A lone arginine stands out at this site on the bacterial enamine deaminase RidA (YjgF/YER057c/UK114 family), the only positive side chain on a patch rich in aliphatic and acidic residues. All structures and binding outcomes here come from computer prediction, and none is measured.

Target sequence: MAEDKDGNIVGHGDMTAQAHQRFSNIGHTLAAAGARPDQVTKLTIFVADYKREHLAHIEQGRAALFGDHKPTDTLVGVAALSGPEYLLEVDAVAVVDE

Starting design, an 85-residue minibinder: GKKLVFIYNRDFVALAIEIDDDYVRLEAFIFGPGEDFAFSVTVKNKNIDKLIDRFEKKLREKVKSEKDFERYYKSYKESFDEIFQ

Structure prediction before any mutation:
Amino acid sequence: MAEDKDGNIVGHGDMTAQAHQRFSNIGHTLAAAGARPDQVTKLTIFVADYKREHLAHIEQGRAALFGDHKPTDTLVGVAALSGPEYLLEVDAVAVVDE
Amino acid sequence: GKKLVFIYNRDFVALAIEIDDDYVRLEAFIFGPGEDFAFSVTVKNKNIDKLIDRFEKKLREKVKSEKDFERYYKSYKESFDEIFQ
Repeated sequence: MAEDKDGNIVGHGDMTAQAHQRFSNIGHTLAAAGARPDQVTKLTIFVADYKREHLAHIEQGRAALFGDHKPTDTLVGVAALSGPEYLLEVDAVAVVDE
Repeated sequence: GKKLVFIYNRDFVALAIEIDDDYVRLEAFIFGPGEDFAFSVTVKNKNIDKLIDRFEKKLREKVKSEKDFERYYKSYKESFDEIFQ
């Protein structure tokens, strides 16, 4: 979800702001689990009412976390997410060797 | 060993799975509003049924709300089904 640590919704109606918050949250969760962004192998991105114009905004958040690292990425347009204020959701899988 | 980390961003959960020759360990992380906690369960000889049973019991101990338990467990069960077939 595009929520800060206190549960507040970030960037109502703002795909770029929500994407940045969403990927930043993934970065913090990876660190808590002992993983790094370059160990992520798969992303699944769910976008409410997906339109092509959303892609550039989503990519800004993605690039902020992953830089040049390119996990296999599946983007799925959906009618809605769990709340009407949420524009995207991102799930991730990482592999840590050791 | 190898560790797989699954992040279910909507449900505020992550699952780390470590598999070795002699054991399987699950480590769960919950990052819900206002509270963070983690726990782990381990079994020897890859007794997956026992592992999942212990995981469910531990999760019930940590999460008192039935609504939150069902939400978190659904996310973890998807990973169990995918990995342990």

The arginine, target Arg22, lies on a helix that continues to Ala33, beside a strand running from Glu89 to Glu98. The binder's first strand pairs with that strand through the backbone of binder residues 1, 3, 5 and 7, while binder Val5 and Ile7 rest against the helix. Each round makes one or more swaps in the template, the best design so far. Swaps are always in the binder.

## Round 1: positions 4, 8 and 10

With p.Leu4Ala/p.Tyr8Glu/p.Arg10Lys, in the first strand and the following loop, the design is predicted to bind more weakly. Originally, Leu4 lies against target Val95, Tyr8 grazes target Asp91, and Arg10 meets target Met1 and Glu89. None of the replacements keeps a stable contact, and the binder docks differently. The loss cannot be assigned to one swap, and all are dropped.

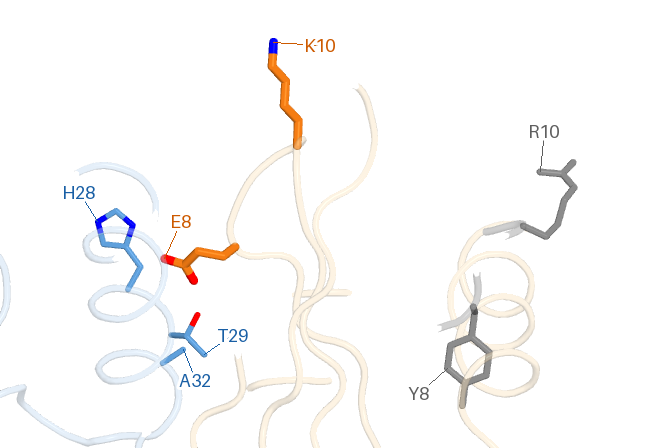
The p.Arg10Lys and p.Tyr8Glu swaps near target His28, Thr29 and Ala32, with the old binder laid onto the new pose, old side chains gray, new ones orange and target residues blue. In every panel, a dashed line is a polar contact in that particular model; the description keeps to bonds found in a majority of the models.

## Round 2: position 4

The first-strand swap p.Leu4Phe leaves predicted binding essentially unchanged. The ring covers target Val95 as leucine does, and binder Ile7 adds a contact with target Ala92. Either large hydrophobic side chain seems to suit this spot. The template keeps Leu4.

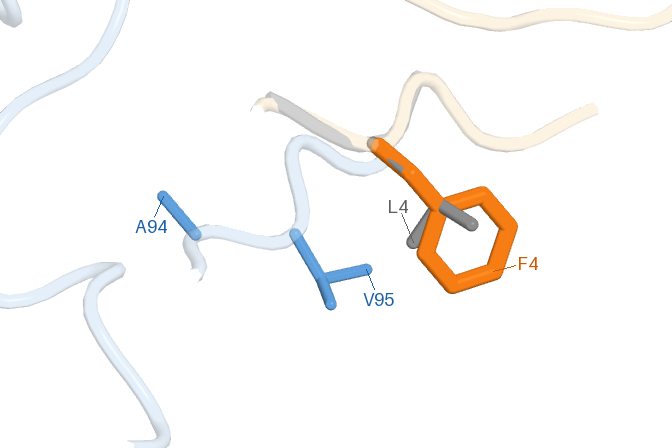
The p.Leu4Phe swap beside target Ala94 and Val95.

## Round 3: position 9

In the loop after the first strand, p.Asn9Gln brings a predicted gain. Asn9 uses only its backbone, hydrogen bonding to target Met1 and Asp91. Gln9 gives up the Met1 bond and keeps the one to Asp91. Its side chain now lies along target Arg22 and hydrogen bonds to the side chains of Arg22 and Asn25 and the backbone of Arg22 and Val90.

The extra methylene probably lets the amide bridge the target's helix and strand. The backbone of binder Asp11 also gains a bond to target Glu89. Gln9 enters the template.

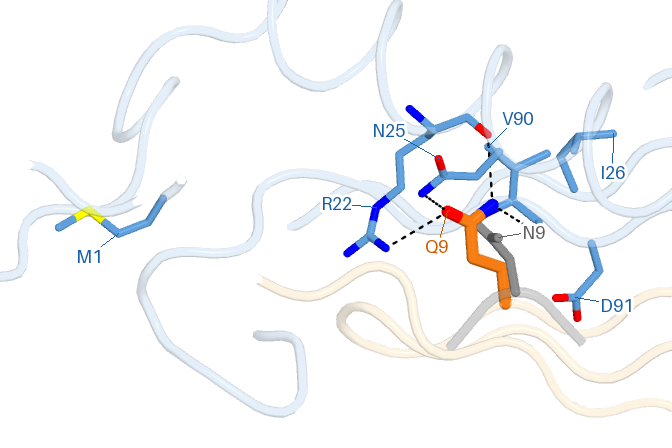
The p.Asn9Gln swap among target Met1, Arg22, Asn25, Ile26, Val90 and Asp91.

## Round 4: position 11

Further along the loop, p.Asp11Gly makes no real difference to predicted binding. Asp11 hydrogen bonds to target Ser82 and touches Tyr86, but sits near the like charge of Glu89. Glycine removes that repulsion, retains backbone bonds to target Arg22 and Glu89, and adds one to Ser82.

Binder Gln9, however, loses its side-chain bond to target Val90, and binder Arg10 its salt bridge to Glu89. These effects may cancel. Asp11 stays.

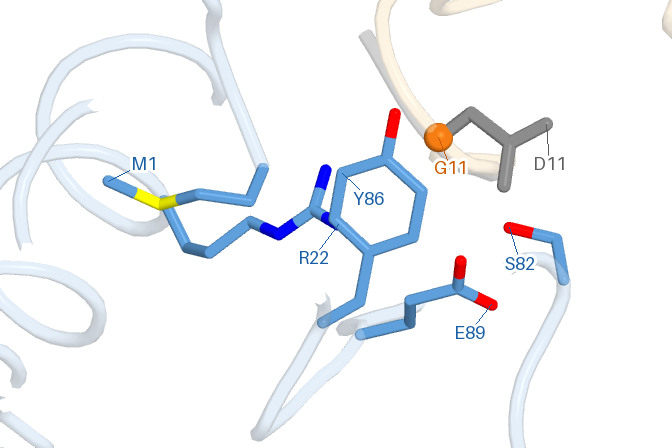
The p.Asp11Gly swap with target Met1, Arg22, Ser82, Tyr86 and Glu89.

## Round 5: position 18

The modelled interface deteriorates sharply with p.Glu18Tyr in the second strand. Glu18 rests against target Ala33, which tyrosine only brushes. Binder Lys3 and Val5 lose their contacts with Ala33, and Lys3 its packing against target Val96, although binder Ile7 picks up Ala92. The bulky ring may disturb the fit around the end of the helix. The swap is discarded.

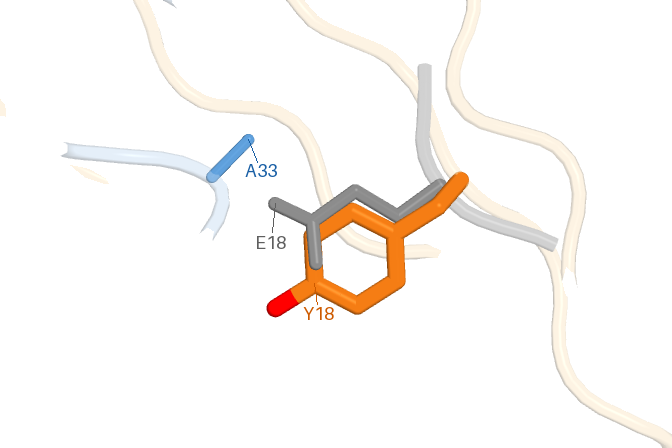
The p.Glu18Tyr swap next to target Ala33.

## Round 6: position 8

With p.Tyr8Lys, at the end of the first strand, the design is predicted to bind much more tightly. Both side chains lie against target Asp91. A positive charge plausibly suits this acidic neighbor, though no salt bridge appears between them.

The visible changes are next door. Binder Gln9 gains packing and a backbone-to-backbone hydrogen bond with target Val90, and binder Arg10 reaches target Phe46. Arg10 loses its salt bridges to Glu89 and Asp91, and binder Asp11 its bond to Arg22. Closer seating of the loop may outweigh those losses. Lys8 is carried forward.

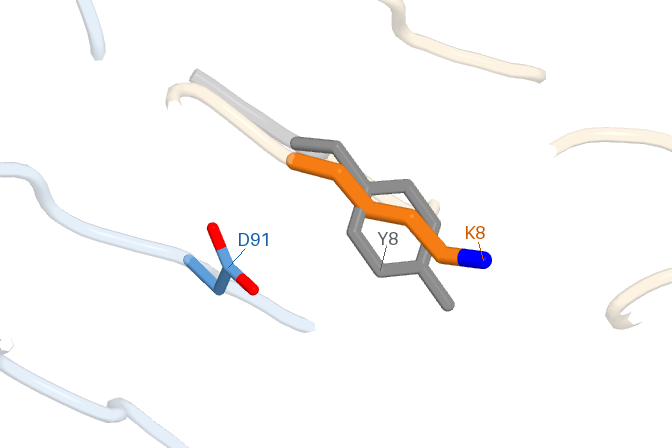
The p.Tyr8Lys swap beside target Asp91.

## Round 7: position 11

On the Lys8 template, p.Asp11Gly is computed to be unfavorable. Asp11 now has no persistent target contact, whereas the Gly11 backbone bonds to target Met1, Arg22, Ser82 and Glu89. Salt bridges also form from binder Lys2 to target Asp97, and from binder Lys8 and Arg10 to Asp91.

Yet Gln9 loses its packing against target Val90, and Arg10 leaves Phe46 and Glu89. That packing may be worth more than the added polar contacts. The template retains Asp11.

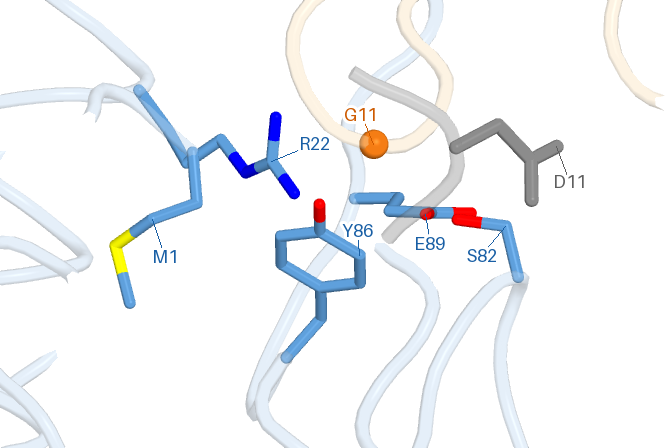
The p.Asp11Gly swap with target Met1, Arg22, Ser82, Tyr86 and Glu89, the old binder laid onto the new pose.

## Round 8: position 60

A large predicted loss follows p.Arg60Lys in the binder's first helix. Neither residue has a lasting contact with the target, but the pose shifts. Binder Leu4 leaves target Val95, and Gln9 loses its packing and backbone pairing with Val90, while salt bridges form to target Glu89, Asp91 and Asp97. The contacts do not explain how this distant swap acts. Arg60 remains.

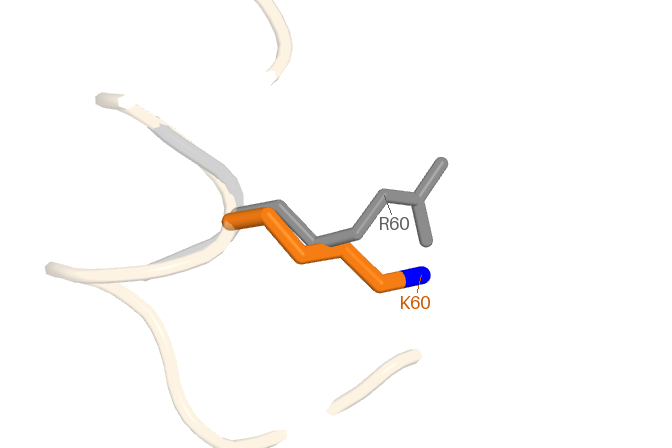
The p.Arg60Lys swap, with no target residue close enough to draw.

## Round 9: position 7

The first-strand swap p.Ile7Met is computed to be strongly unfavorable. Ile7 nestles against target Ile26, Thr29 and Leu30 and pairs with the backbone of Ala92. Methionine keeps all this and extends to target Ala92 and Val93, but the binder moves.

Gln9 loses its Val90 packing and Asp91 bond, and Arg10 leaves Phe46, despite new salt bridges to target Asp97 and Glu98. The longer side chain may fit the groove only by displacing the loop. Ile7 is kept.

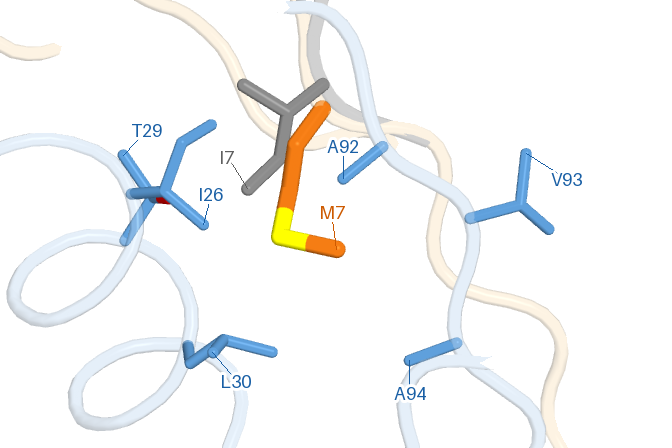
The p.Ile7Met swap among target Ile26, Thr29, Leu30, Ala92, Val93 and Ala94.

## Round 10: position 2

Near the start of the first strand, p.Lys2Trp is predicted to bind far more weakly. Tryptophan, like lysine, only skims target Val95, Val96 and Asp97, so its bulk adds no real packing. The pose shifts, parting binder Lys8 from target Asp91 and Arg10 from Phe46, and breaking Gln9's backbone pairing with Val90. A flexible, positive residue may better suit this acidic end of the target strand. Lys2 stays.

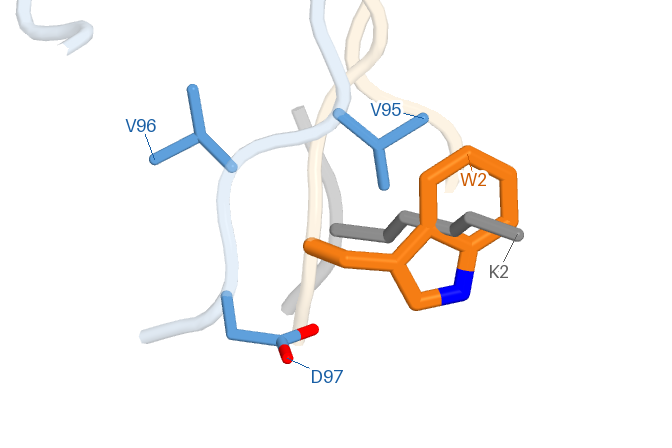
The p.Lys2Trp swap alongside target Val95, Val96 and Asp97.

## Round 11: position 12

Predicted binding holds level with p.Phe12Leu in the second strand. Phenylalanine touches target Met1 and Ser82, and the smaller leucine only Met1, while binder Phe31 gains a contact with target Thr29. The ring seems dispensable here, but the template keeps it.

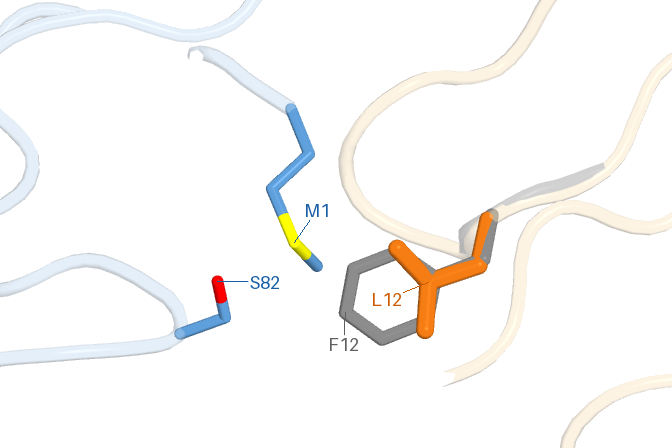
The p.Phe12Leu swap near target Met1 and Ser82.

## Round 12: positions 1, 32 and 83

The modelled interface improves with p.Gly1Ser/p.Gly32Glu/p.Ile83Val. At the tip of the first strand, Ser1 pairs with the backbone of target Glu98 just as glycine does. Position 32, in a loop, and position 83, in the second helix, make no regular target contact before or after. The contacts leave the gain unexplained, and no single swap can be credited. All join the template.

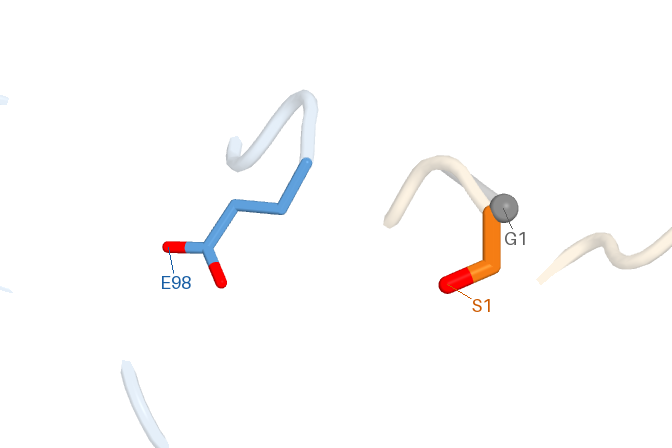
The p.Gly1Ser swap beside target Glu98.

## Round 13: position 11

On this template, p.Asp11Gly gives a predicted loss. Asp11 has no consistent target contact, while the Gly11 backbone bonds to target Thr29 in a shifted pose. Binder Gln9 loses its packing against target Arg22 and Ile26 and its bond to the Arg22 backbone. Binder Arg10 moves against Arg22, bringing like charges together.

Glycine may let the loop rearrange, at a cost that depends on how well it is already seated. That would fit the neutral result in round 4 too. Asp11 stays.

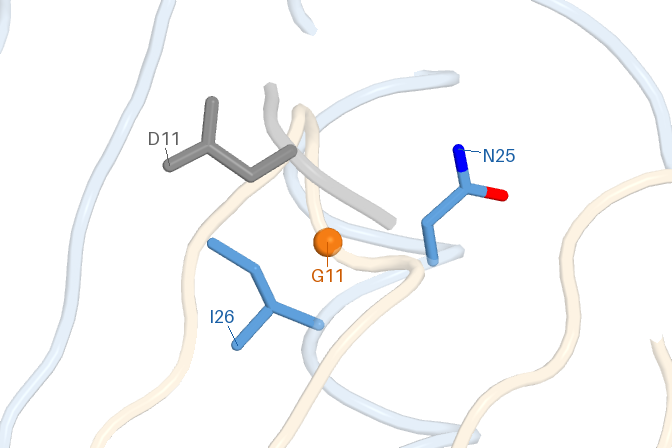
The p.Asp11Gly swap near target Asn25 and Ile26, with the old binder laid onto the new pose.

## Round 14: position 55

In the first helix, p.Phe55Leu is computed to be neutral. Neither residue engages the target, and the swap preserves hydrophobic character. It is not adopted.

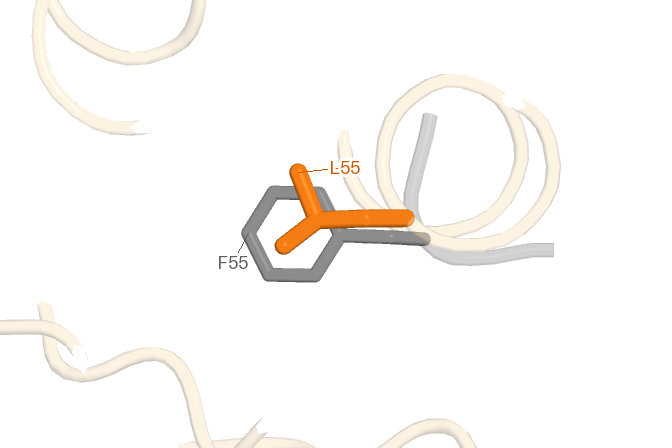
The p.Phe55Leu swap, with no target residue near enough to show.

## Round 15: position 73

Removing a hydroxyl from the second helix with p.Tyr73Phe has no clear effect on predicted binding. Both rings stay off the interface, and the template keeps Tyr73.

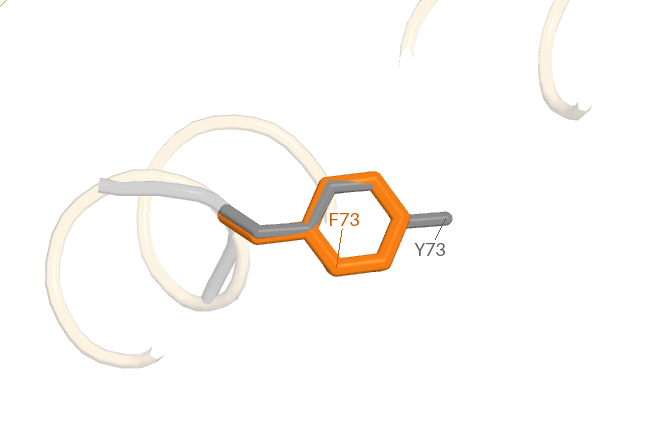
The p.Tyr73Phe swap, too far from the target for any of its residues to appear.

## Round 16: position 27

The third-strand swap p.Glu27Val is predicted to bind more weakly. Glu27 has no stable target contact, and valine only grazes target Ala32. Binder Lys2, Lys3 and Ile7 gain packing along the target strand, but Leu4 leaves target Val95, Arg10 leaves Glu89, and Phe29 leaves Ala33. The new hydrophobic side chain seems to redistribute contacts without finding a real partner. Glu27 is retained.

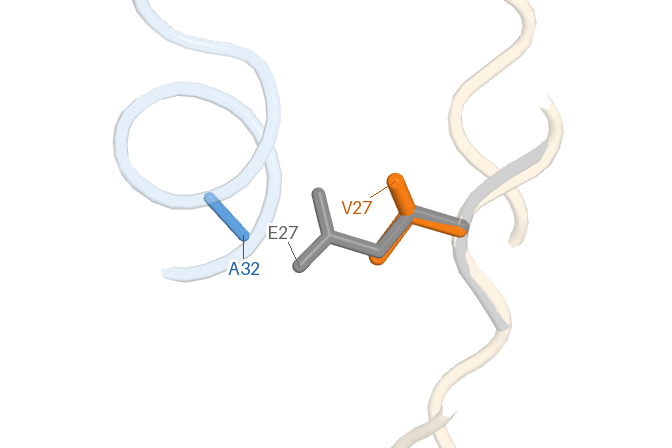
The p.Glu27Val swap near target Ala32, with the old binder laid onto the new pose.

## Round 17: positions 7, 8 and 31

Together, p.Ile7Val/p.Lys8Glu/p.Phe31Met produce a large predicted loss. In the first strand, the shorter Val7 still meets target Ile26 and Thr29 but no longer reaches Leu30, and Glu8 sets a negative charge against target Asp91. In a loop, Met31 touches target Thr29, where Phe31 has no firm contact. Binder Arg10 gains a salt bridge to Asp91.

An underfilled groove and charge repulsion are both plausible causes, but their effects cannot be separated. None of the swaps is kept.

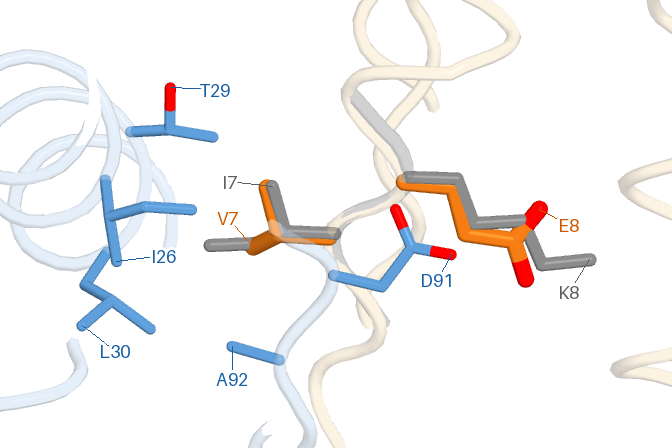
The p.Ile7Val and p.Lys8Glu swaps with target Ile26, Thr29, Leu30, Asp91 and Ala92.

## Round 18: position 3

With p.Lys3Ala in the first strand, the modelled interface deteriorates greatly. Alanine preserves the backbone pairing with target Val96 but cannot make lysine's hydrogen bond to the backbone of target Ala33. That bond probably matters because the end of a helix exposes carbonyl oxygens that suit a positive donor. A new salt bridge from binder Arg10 to target Asp91 does not compensate. Lys3 stays.

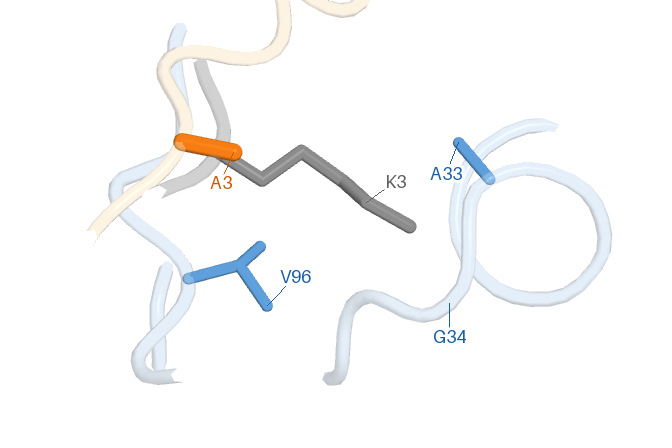
The p.Lys3Ala swap beside target Ala33, Gly34 and Val96.

## Round 19: position 80

Predicted binding is about the same with p.Phe80Ile in the second helix. One hydrophobic residue replaces another, and neither holds a contact with the target. The template is unchanged.

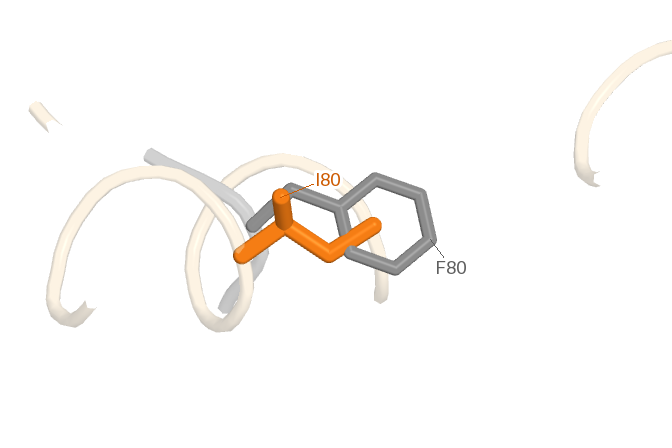
The p.Phe80Ile swap, with no target residue within drawing range.

## What the predictions favor

The best design is the round 12 template, carrying p.Gly1Ser/p.Tyr8Lys/p.Asn9Gln/p.Gly32Glu/p.Ile83Val. It is predicted to bind far more tightly than the starting design, and its interface is modelled with confidence.

Final sequence: SKKLVFIKQRDFVALAIEIDDDYVRLEAFIFEPGEDFAFSVTVKNKNIDKLIDRFEKKLREKVKSEKDFERYYKSYKESFDEVFQ

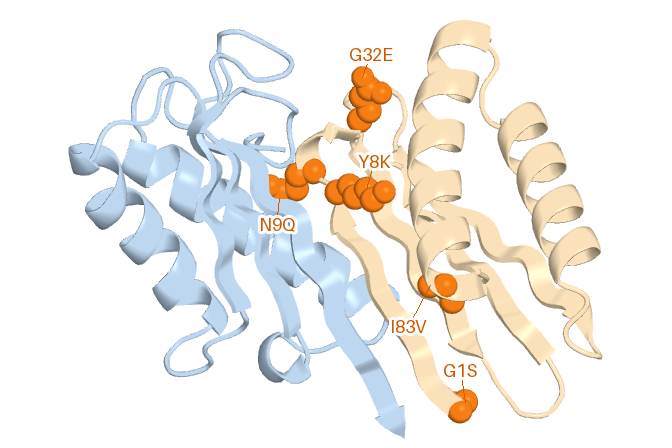
The whole final complex, with the target pale blue, the binder pale orange and the side chains that differ from the start as orange spheres.

The predictions favor a binder strand whose residues 1, 3, 5 and 7 pair with target Glu98, Val96, Ala94 and Ala92, continuing to Val90 through residue 9. Hydrophobic side chains line it: leucine or phenylalanine at 4 over target Val95, Val5 against Ala33, and Phe6 against Val93. At 7, isoleucine is preferred for the groove beside target Ile26, Thr29 and Leu30.

Long polar side chains secure both ends. The models favor lysine at 3 for the target's Ala33 backbone, lysine at 8 beside Asp91, and glutamine at 9 reaching between Arg22 and Val90.

Swaps to avoid are bulky aromatics at 2 and 18, alanine at 3, methionine at 7, valine at 27, and glycine at 11 once Lys8 is present. Even the distant change from arginine to lysine at 60 carries a large predicted cost. Extra salt bridges repeatedly accompany predicted losses, so they are a poor trade for the close fit of binder Gln9 against the target.